The target is a DeoR/GlpR family DNA-binding transcription regulator from Paenibacillus.

Target sequence: MPLLKEEIRAYKERVTSATKQKMLIAKAASAHIVDGDVCFMDVSTTIQLLCGQLDKNLTVYTHSLDNAEALSAKSEININLLGGKFNHENRFFYDYDTAMQLNDVFFDKAFLGAAAIMEDGVYFANRDDALVKKLVSGRAREVFLLADFKKFNLTSPFKGLNFSEIDILITNQDAPKHSLLMLQDSGVEVIKVLEEE

Starting minibinder sequence: VSPLFRNPDNPKAKALRANVTRLARLVALDYSTARARGSKGTPRAFDKFELWLDIARNDLGFTEEELDEFRALARSQ

Structure prediction before any mutation:
């Protein structure tokens, strides 16, 4: 019984810390958004938290059901939910019509997630997800990658972005130094959020 | 030319052109700033600027005279 209580406490502390890190990343990202921006908001739990924090007059495009829900009570935000075929696993919409809609939009800022950050780029678990990132990166003035340190230790099968297609990475303090140097050498501005404790 | 711009009186076409004009000015200034500072991001900023000029010219029908404003901003720093 005592070991189970300590195991439960350790798990809750890790989940709370991971959520706090994502909240800090989202807060740092929100500081870059100004009234009147046209933004793309990617499928990501960190970006869902960003959507929940927005308090400005914005236009937001997203193919994420969960992002649209997080934004739905915010009357100052013009929400454009990009439709298409629904992916139940990741709760986003994508098909040919979704891609065609993105061709009609240019963004002040695109906020993109990652499944994995590998030595040569950013990777995703789903091919359609990777294609969206590739398309959006060419249509945004500034491309933000939001990823906690764990993404640097994972692999995923579909490359969506080269490091040269990213303007700013926002990550937490624990991101591996070697990985951050590779991104900086590709011209990526790295912002590391600090947990105040 | 994008199907959207085959109808120049279409309100969506007008809004897209206005948004692209605003953003192309900012992209040009981003490149100018990156170059002036010697930023490691200067090659990306240049490639983005060139991509957006190509889109404006080839897909949205901007004239070379209209593009000259963006080029002047790219040199402004």
């Amino acid at each position: 019984m005592p070991l189970l209580k300590e195991e439960i406490r350790a798990y809750k502390e890790r989940v709370t810390s991971a959520t706090k890190q994502k909240m800090l990343i989202a807060k740092a990202a929100s500081a870059h958004i100004v009234d009147g921006d046209v933004c793309f908001m990617d499928v990501s739990t960190t970006i869902q938290l960003l959507c929940g924090q927005l308090d400005k007059n914005l236009t937001v495009y997203t193919h994420s059901l969960d992002n649209a829900e997080a934004l739905s009570a915010k009357s100052e935000i013009n929400i454009n939910l990009l439709g298409g075929k629904f992916n139940h696993e990741n709760r986003f919409f994508y098909d040919y019509d979704t891609a065609m809609q993105l061709n009609d939009v240019f963004f002040d800022k695109a906020f993109l997630g990652a499944a994995a950050i590998m030595e040569d780029g950013v990777y995703f678990a789903n091919r359609d997800d990777a294609l969206v990132k590739k398309l959006v990166s060419g249509r945004a003035r500034e491309v933000f990658l939001l990823a906690d340190f764990k993404k640097f230790n994972l692999t995923s099968p579909f490359k969506g972005l080269n490091f040269s297609e990213i303007d700013i990475l926002i990550t937490n303090q624990d991101a591996p130094k070697h990985s951050l140097l590779m991104l900086q050498d590709s011209g990526v501005e790295v912002i590391k959020v600090l947990e105040e404790e | 030319v994008s199907p959207l711009f085959r109808n120049p009186d279409n309100p969506k076409a007008k809004a897209l052109r206005a948004n692209v004009t605003r953003l192309a000015r900012l992209v040009a200034l981003d490149y100018s700033t990156a170059r002036a500072r010697g930023s490691k991001g200067t090659p990306r900023a240049f490639d983005k600027f060139e991509l957006w000029l190509d889109i404006a010219r080839n897909d949205l029908g901007f004239t070379e005279e209209e593009l000259d404003e963006f080029r002047a901003l790219a040199r402004s720093q």

All structures and binding outcomes here are computed predictions, not measurements.

## Leu16Val

What does Leu16Val, in the binder's first helix, do to the starting design?

Prediction: The modelled interaction gets stronger. Leu16 rests against the target's Asp104 and Phe106, whereas Val16 only grazes Asp104. Binder Lys12 gains a salt bridge to that aspartate, perhaps because the shorter side chain leaves it room. This mutant becomes the baseline, the design on which new mutations are made and judged.

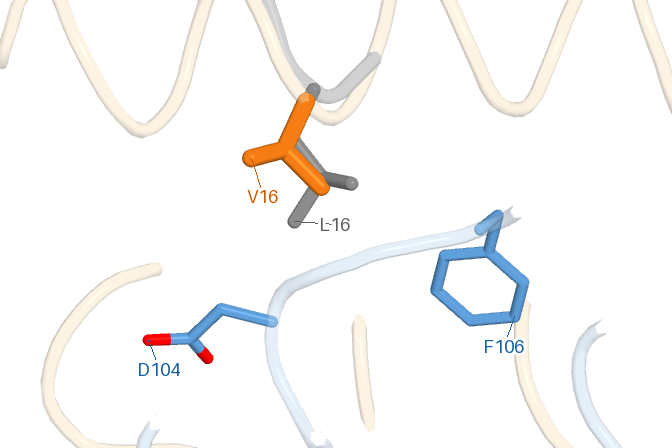
Leu16Val, with the old side chain in gray, the new one in orange, and target Asp104 and Phe106 in blue. Dashes in these pictures mark polar contacts in a single prediction; the discussion ignores those that don't recur across predictions.

## Lys48Tyr

How does Lys48Tyr fare in the second helix?

Prediction: The modelled interaction becomes far weaker. Lys48 forms a salt bridge with target Asp167 and lies against target Arg141, hydrogen bonding to its backbone. The mutant cannot be placed reliably, plausibly because a bulky, neutral ring is a poor substitute for lysine's charged tip.

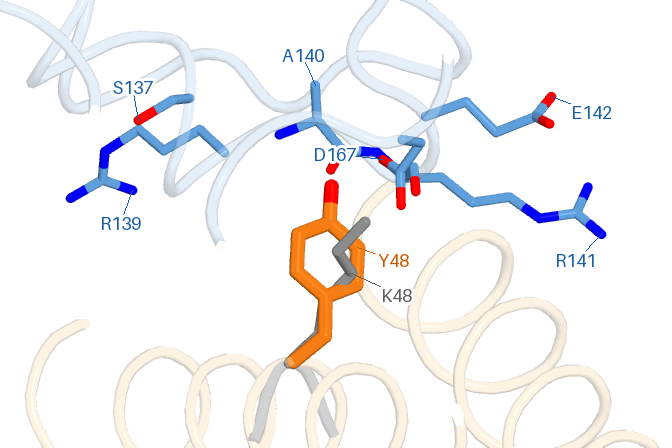
Lys48Tyr laid onto the baseline pose, near target Ala140, Arg141 and Asp167.

## Leu51His

What happens when Leu51His puts a polar ring on the second helix?

Prediction: This strengthens the modelled interaction. His51 keeps leucine's contact with target Gly138 and adds a hydrogen bond to its backbone, which may suit a polar neighbour. Elsewhere, binder Val16 comes against target Phe106, while binder Lys40 loses its salt bridge to target Asp185 and binder Lys48 its packing against target Arg141. His51 joins the baseline.

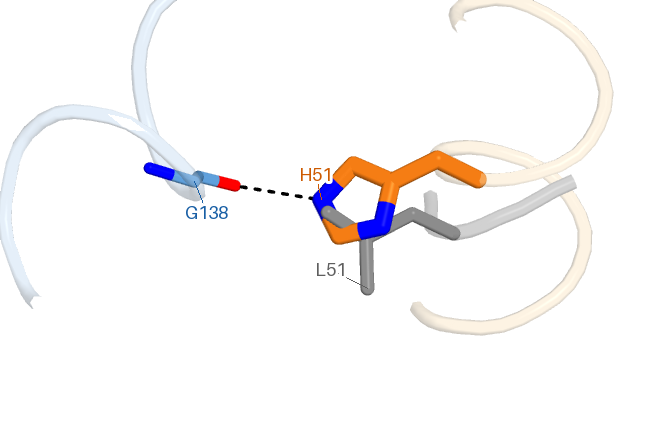
Leu51His beside target Gly138.

## Ile55Leu

Does moving a side-chain branch with Ile55Leu matter?

Prediction: The modelled interaction stays about the same. Both residues reach from the second helix to target Phe106, so either hydrophobic shape seems to serve. The baseline keeps Ile55.

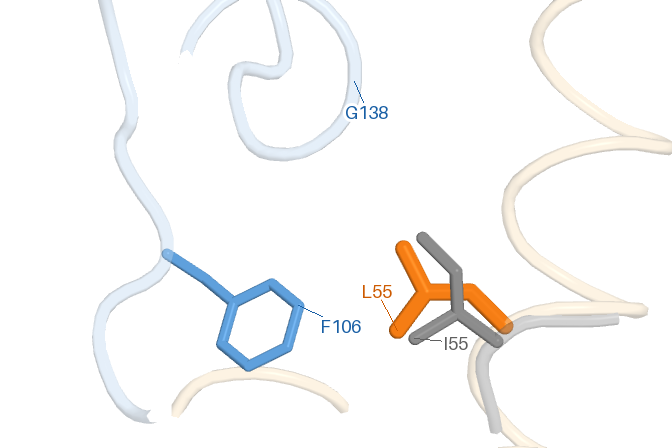
Ile55Leu with target Phe106 and Gly138.

## Val27Tyr

What follows from Val27Tyr, which enlarges a side chain on the first helix?

Prediction: A much weaker modelled interaction results. Val27 sits against target Arg141, but the mutant adopts a different pose, with Tyr27 only brushing target Gly138 and Arg139. The ring is probably too large for the original arrangement, and Val27 stays.

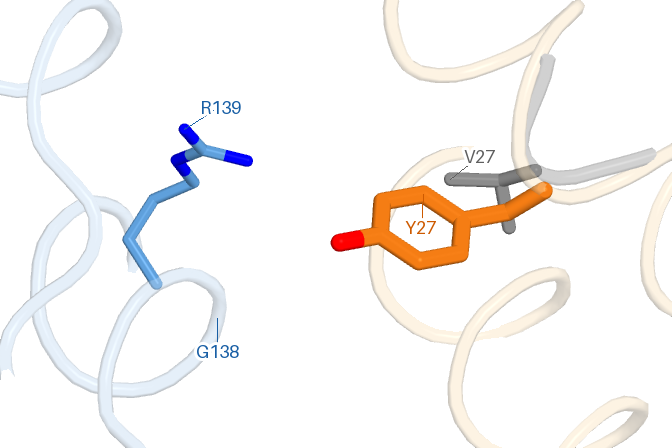
Val27Tyr near target Gly138 and Arg139, with the old binder laid onto the new pose.

## Lys12Glu + Asp30Asn

How does the first helix take the charge changes of Lys12Glu + Asp30Asn?

Prediction: The modelled interaction weakens sharply, and no dependable pose emerges. In the baseline, Lys12 forms a salt bridge with target Asp104, as Asp30 does with target Arg141. Glu12 would face a like charge and Asn30 would lack the charge to pair with arginine, but their separate effects are unknown. Neither is kept.

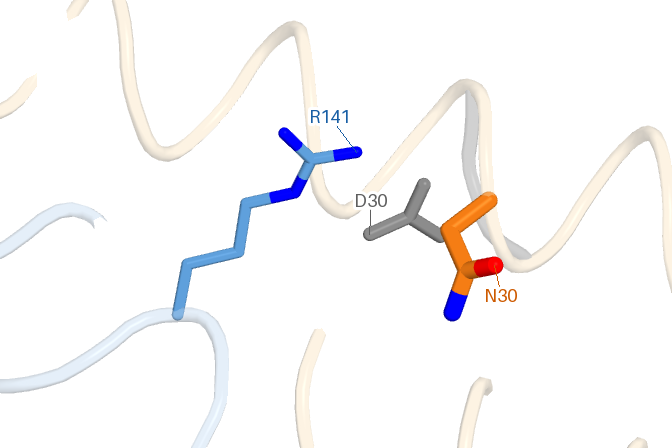
Asp30Asn laid onto the baseline pose beside target Arg141.

## Leu60Met

What is the effect of Leu60Met in the second helix?

Prediction: It weakens the modelled interaction. Methionine meets target Phe106 just as leucine does, but binder Val16 loses contact with that ring. Branched leucine may hold this hydrophobic cluster together better, and it remains in the baseline.

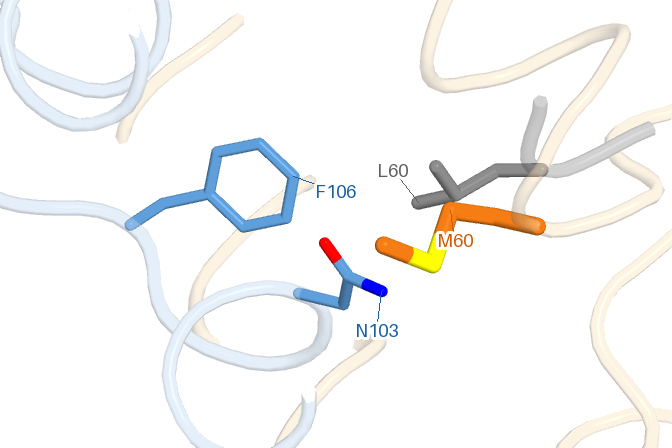
Leu60Met with target Asn103 and Phe106.

## Val20Phe + Gly41Ala

What comes of Val20Phe + Gly41Ala, which adds bulk at both positions?

Prediction: Together they make the modelled interaction stronger. Phe20, on the first helix, keeps valine's contact with target Phe106 and offers it a broader, aromatic surface. Ala41, at the start of the second helix, lightly touches target Gly187, where glycine has no steady contact.

Binder Val16 also settles against target Asp104, and binder Lys40 regains its salt bridge to target Asp185, though binder Arg44 loses a hydrogen bond to the backbone of target Ser164. Neither mutation can be credited alone, and both enter the baseline.

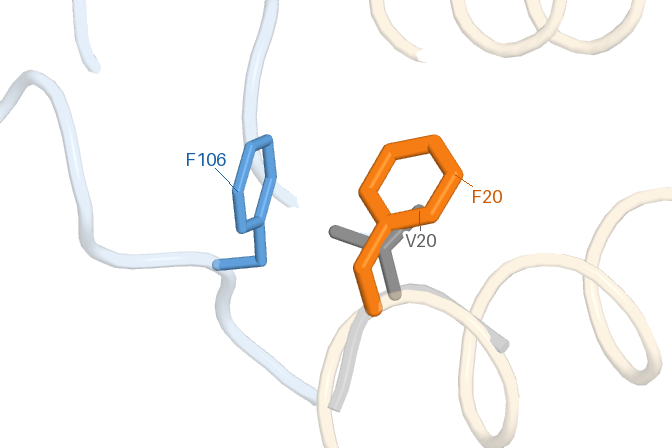
Val20Phe beside target Phe106.

## Lys48Glu

What if Lys48Glu reverses a charge on the second helix?

Prediction: The modelled interaction is far weaker, with no reliable placement of the binder. Glutamate cannot donate lysine's hydrogen bond to the backbone of target Arg141, and it would likely repel target Asp167, lysine's salt-bridge partner. Lys48 stays.

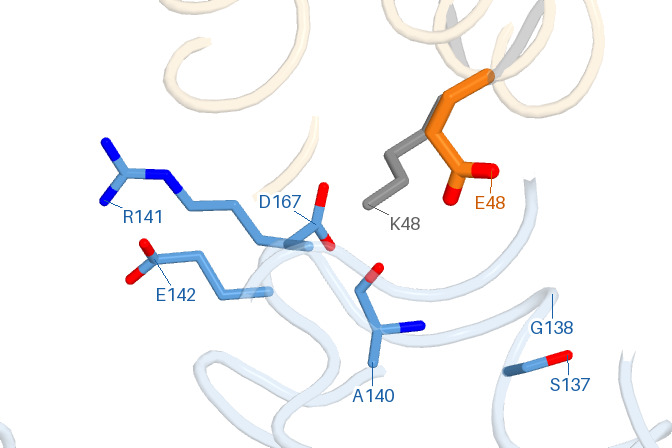
Lys48Glu laid onto the baseline pose, near target Arg141, Glu142 and Asp167.

## Arg22Lys

How does Arg22Lys, an exchange of positive residues on the first helix, compare with the baseline?

Prediction: The modelled interaction gets weaker. Both residues form a salt bridge with target Asp108, so the contacts do not explain the difference. Arg22 is retained.

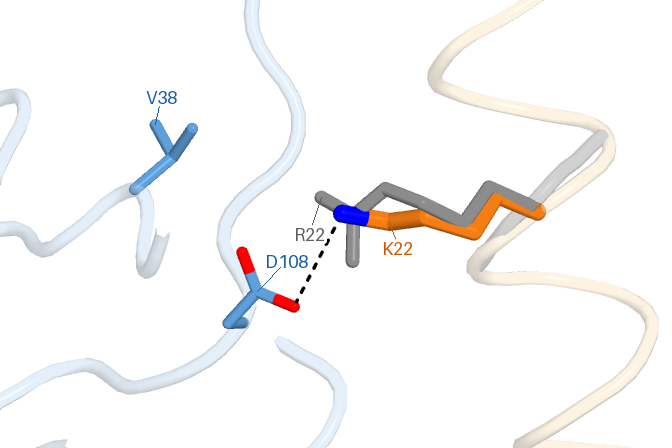
Arg22Lys with target Val38 and Asp108.

## Leu4Ala

Does trimming a binder loop residue with Leu4Ala change anything?

Prediction: The modelled interaction is essentially unchanged. Leu4 only skims target Asp104 and Ala4 has no consistent partner, suggesting that this contact contributes little. The baseline keeps Leu4.

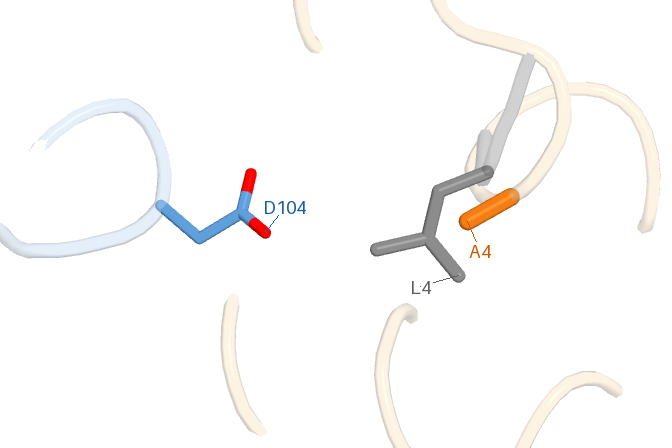
Leu4Ala near target Asp104.

## Phe5Tyr + Val16Ser

What do the hydroxyl groups of Phe5Tyr + Val16Ser do?

Prediction: This mutant has a weaker modelled interaction. Where the binder's loop residue Phe5 hardly reaches target Asp104, Tyr5 lies against target Asn103 and Asp104, hydrogen bonding to their backbones and the aspartate side chain. Ser16, however, gives up valine's packing against target Asp104 and Phe106, keeping only a faint touch on the aspartate. That loss may outweigh the new bonds, though neither mutation is tested alone. Both are dropped.

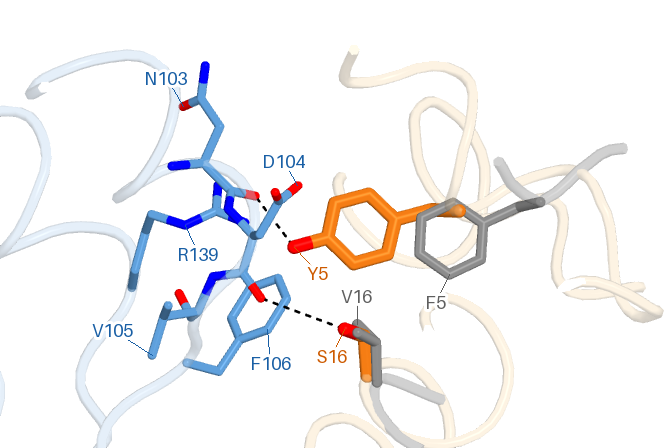
Phe5Tyr + Val16Ser near target Asn103, Asp104 and Phe106.

## Lys48Tyr revisited

How does Lys48Tyr behave now that the baseline also carries Phe20, Ala41 and His51?

Prediction: Again the modelled interaction is much weaker and the pose uncertain. Lys48 still links to target Asp167 and the backbone of target Arg141, and the intervening mutations apparently cannot make up for its removal. The baseline stands.

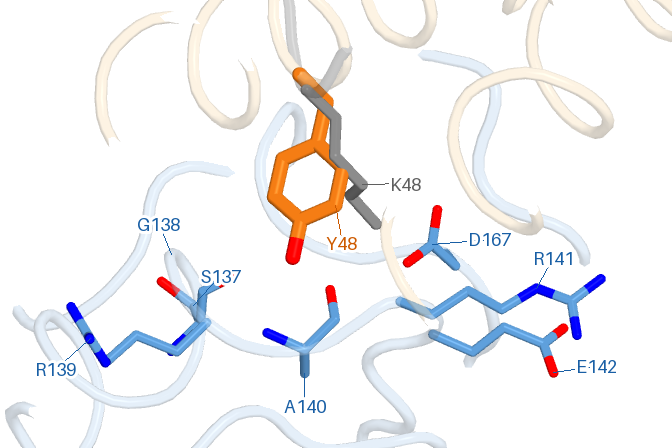
Lys48Tyr laid onto the updated baseline pose, near target Ala140, Arg141 and Asp167.

## Phe20Met

What happens when Phe20Met trades a ring for a flexible chain?

Prediction: The modelled interaction loses strength. Both side chains contact target Phe106, so the difference may lie in how well a flat, rigid ring fits against another. Phe20 remains.

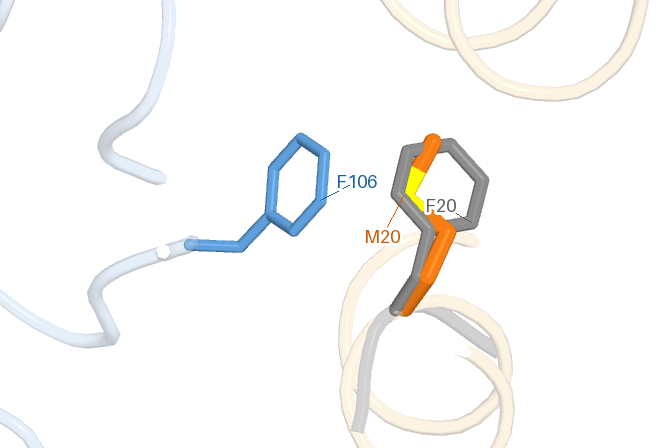
Phe20Met beside target Phe106.

## His51Gln

Where does His51Gln leave the design?

Prediction: The modelled interaction holds roughly level. Gln51 loses histidine's hydrogen bond to the backbone of target Gly138 and scarcely meets that residue. Meanwhile, binder Trp52 and Lys48 gain hydrogen bonds to the target backbone at Gly138 and Ala140, respectively, which may compensate. The baseline keeps His51.

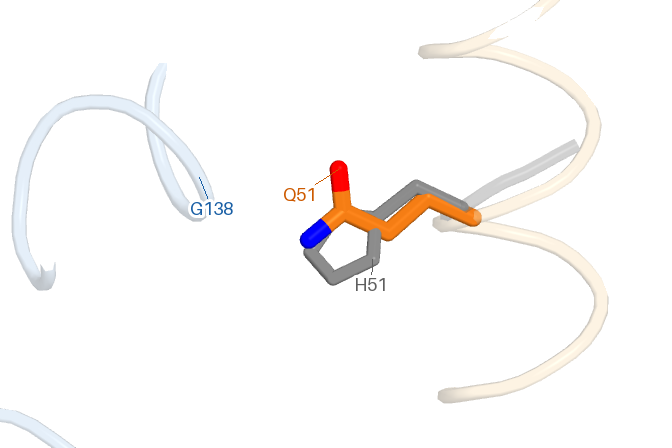
His51Gln beside target Gly138.

## Arg44Glu + Leu60Arg

How does the second helix respond to Arg44Glu + Leu60Arg?

Prediction: The modelled interaction weakens greatly, leaving no trustworthy pose. Arg44 lies along target Ser164, Ile166 and Asp167, forms a salt bridge with that aspartate, and hydrogen bonds to the target backbone at Ile166 and Gly187. Glu44 would probably repel the aspartate, while Arg60 would put a charge where leucine meets target Phe106. Either or both could be responsible, and neither is kept.

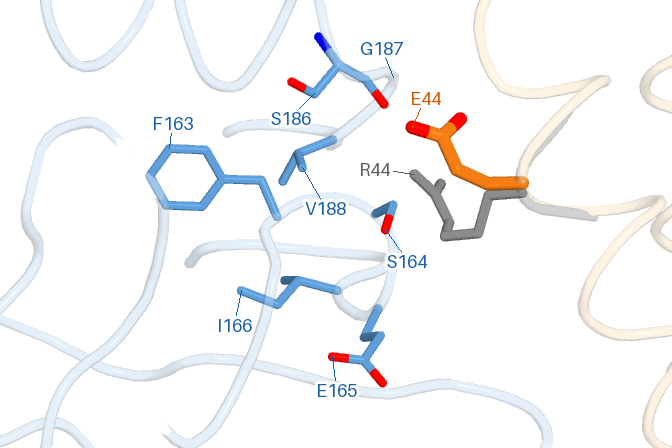
Arg44Glu laid onto the baseline pose, near target Ser164, Ile166 and Gly187.

## The best design

The best design carries Leu16Val + Val20Phe + Gly41Ala + Leu51His. Its modelled interaction is far stronger than that of the starting design, and its interface is predicted with confidence.

Final sequence: VSPLFRNPDNPKAKAVRANFTRLARLVALDYSTARARGSKATPRAFDKFEHWLDIARNDLGFTEEELDEFRALARSQ

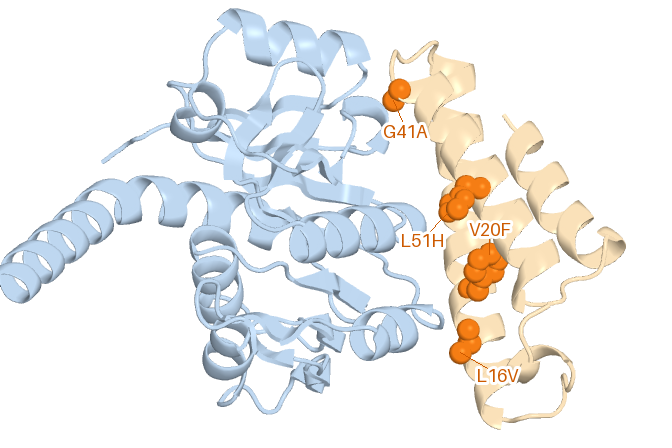
The final complex, with the target in pale blue, the binder in pale orange, and side chains that differ from the start as orange spheres.

## What does this target want from a binder?

The predictions favor a hydrophobic cluster around target Phe106, built from binder Val16, Phe20, Leu23, Trp52, Ile55 and Leu60, with binder Asn19 hydrogen bonding to its backbone. Valine does better than leucine at 16, phenylalanine better than methionine at 20, and leucine better than methionine at 60, while 55 accepts isoleucine or leucine. Beside target Gly138, binder position 51 does well with polar histidine or glutamine.

Around this cluster, they favor complementary charges. Binder Lys12, Arg22 and Lys40 pair with target Asp104, Asp108 and Asp185, respectively, and binder Arg44 and Lys48 both reach target Asp167 and bond to the target backbone. Target Arg141 pairs with binder Asp30 and rests against binder Leu26 and Val27.

In the binder, the predictions argue most strongly against tyrosine or glutamate at 48 and tyrosine at 27, and also against lysine at 22. Combinations that remove salt-bridge charges, or put polar side chains into the hydrophobic cluster, are disfavored too.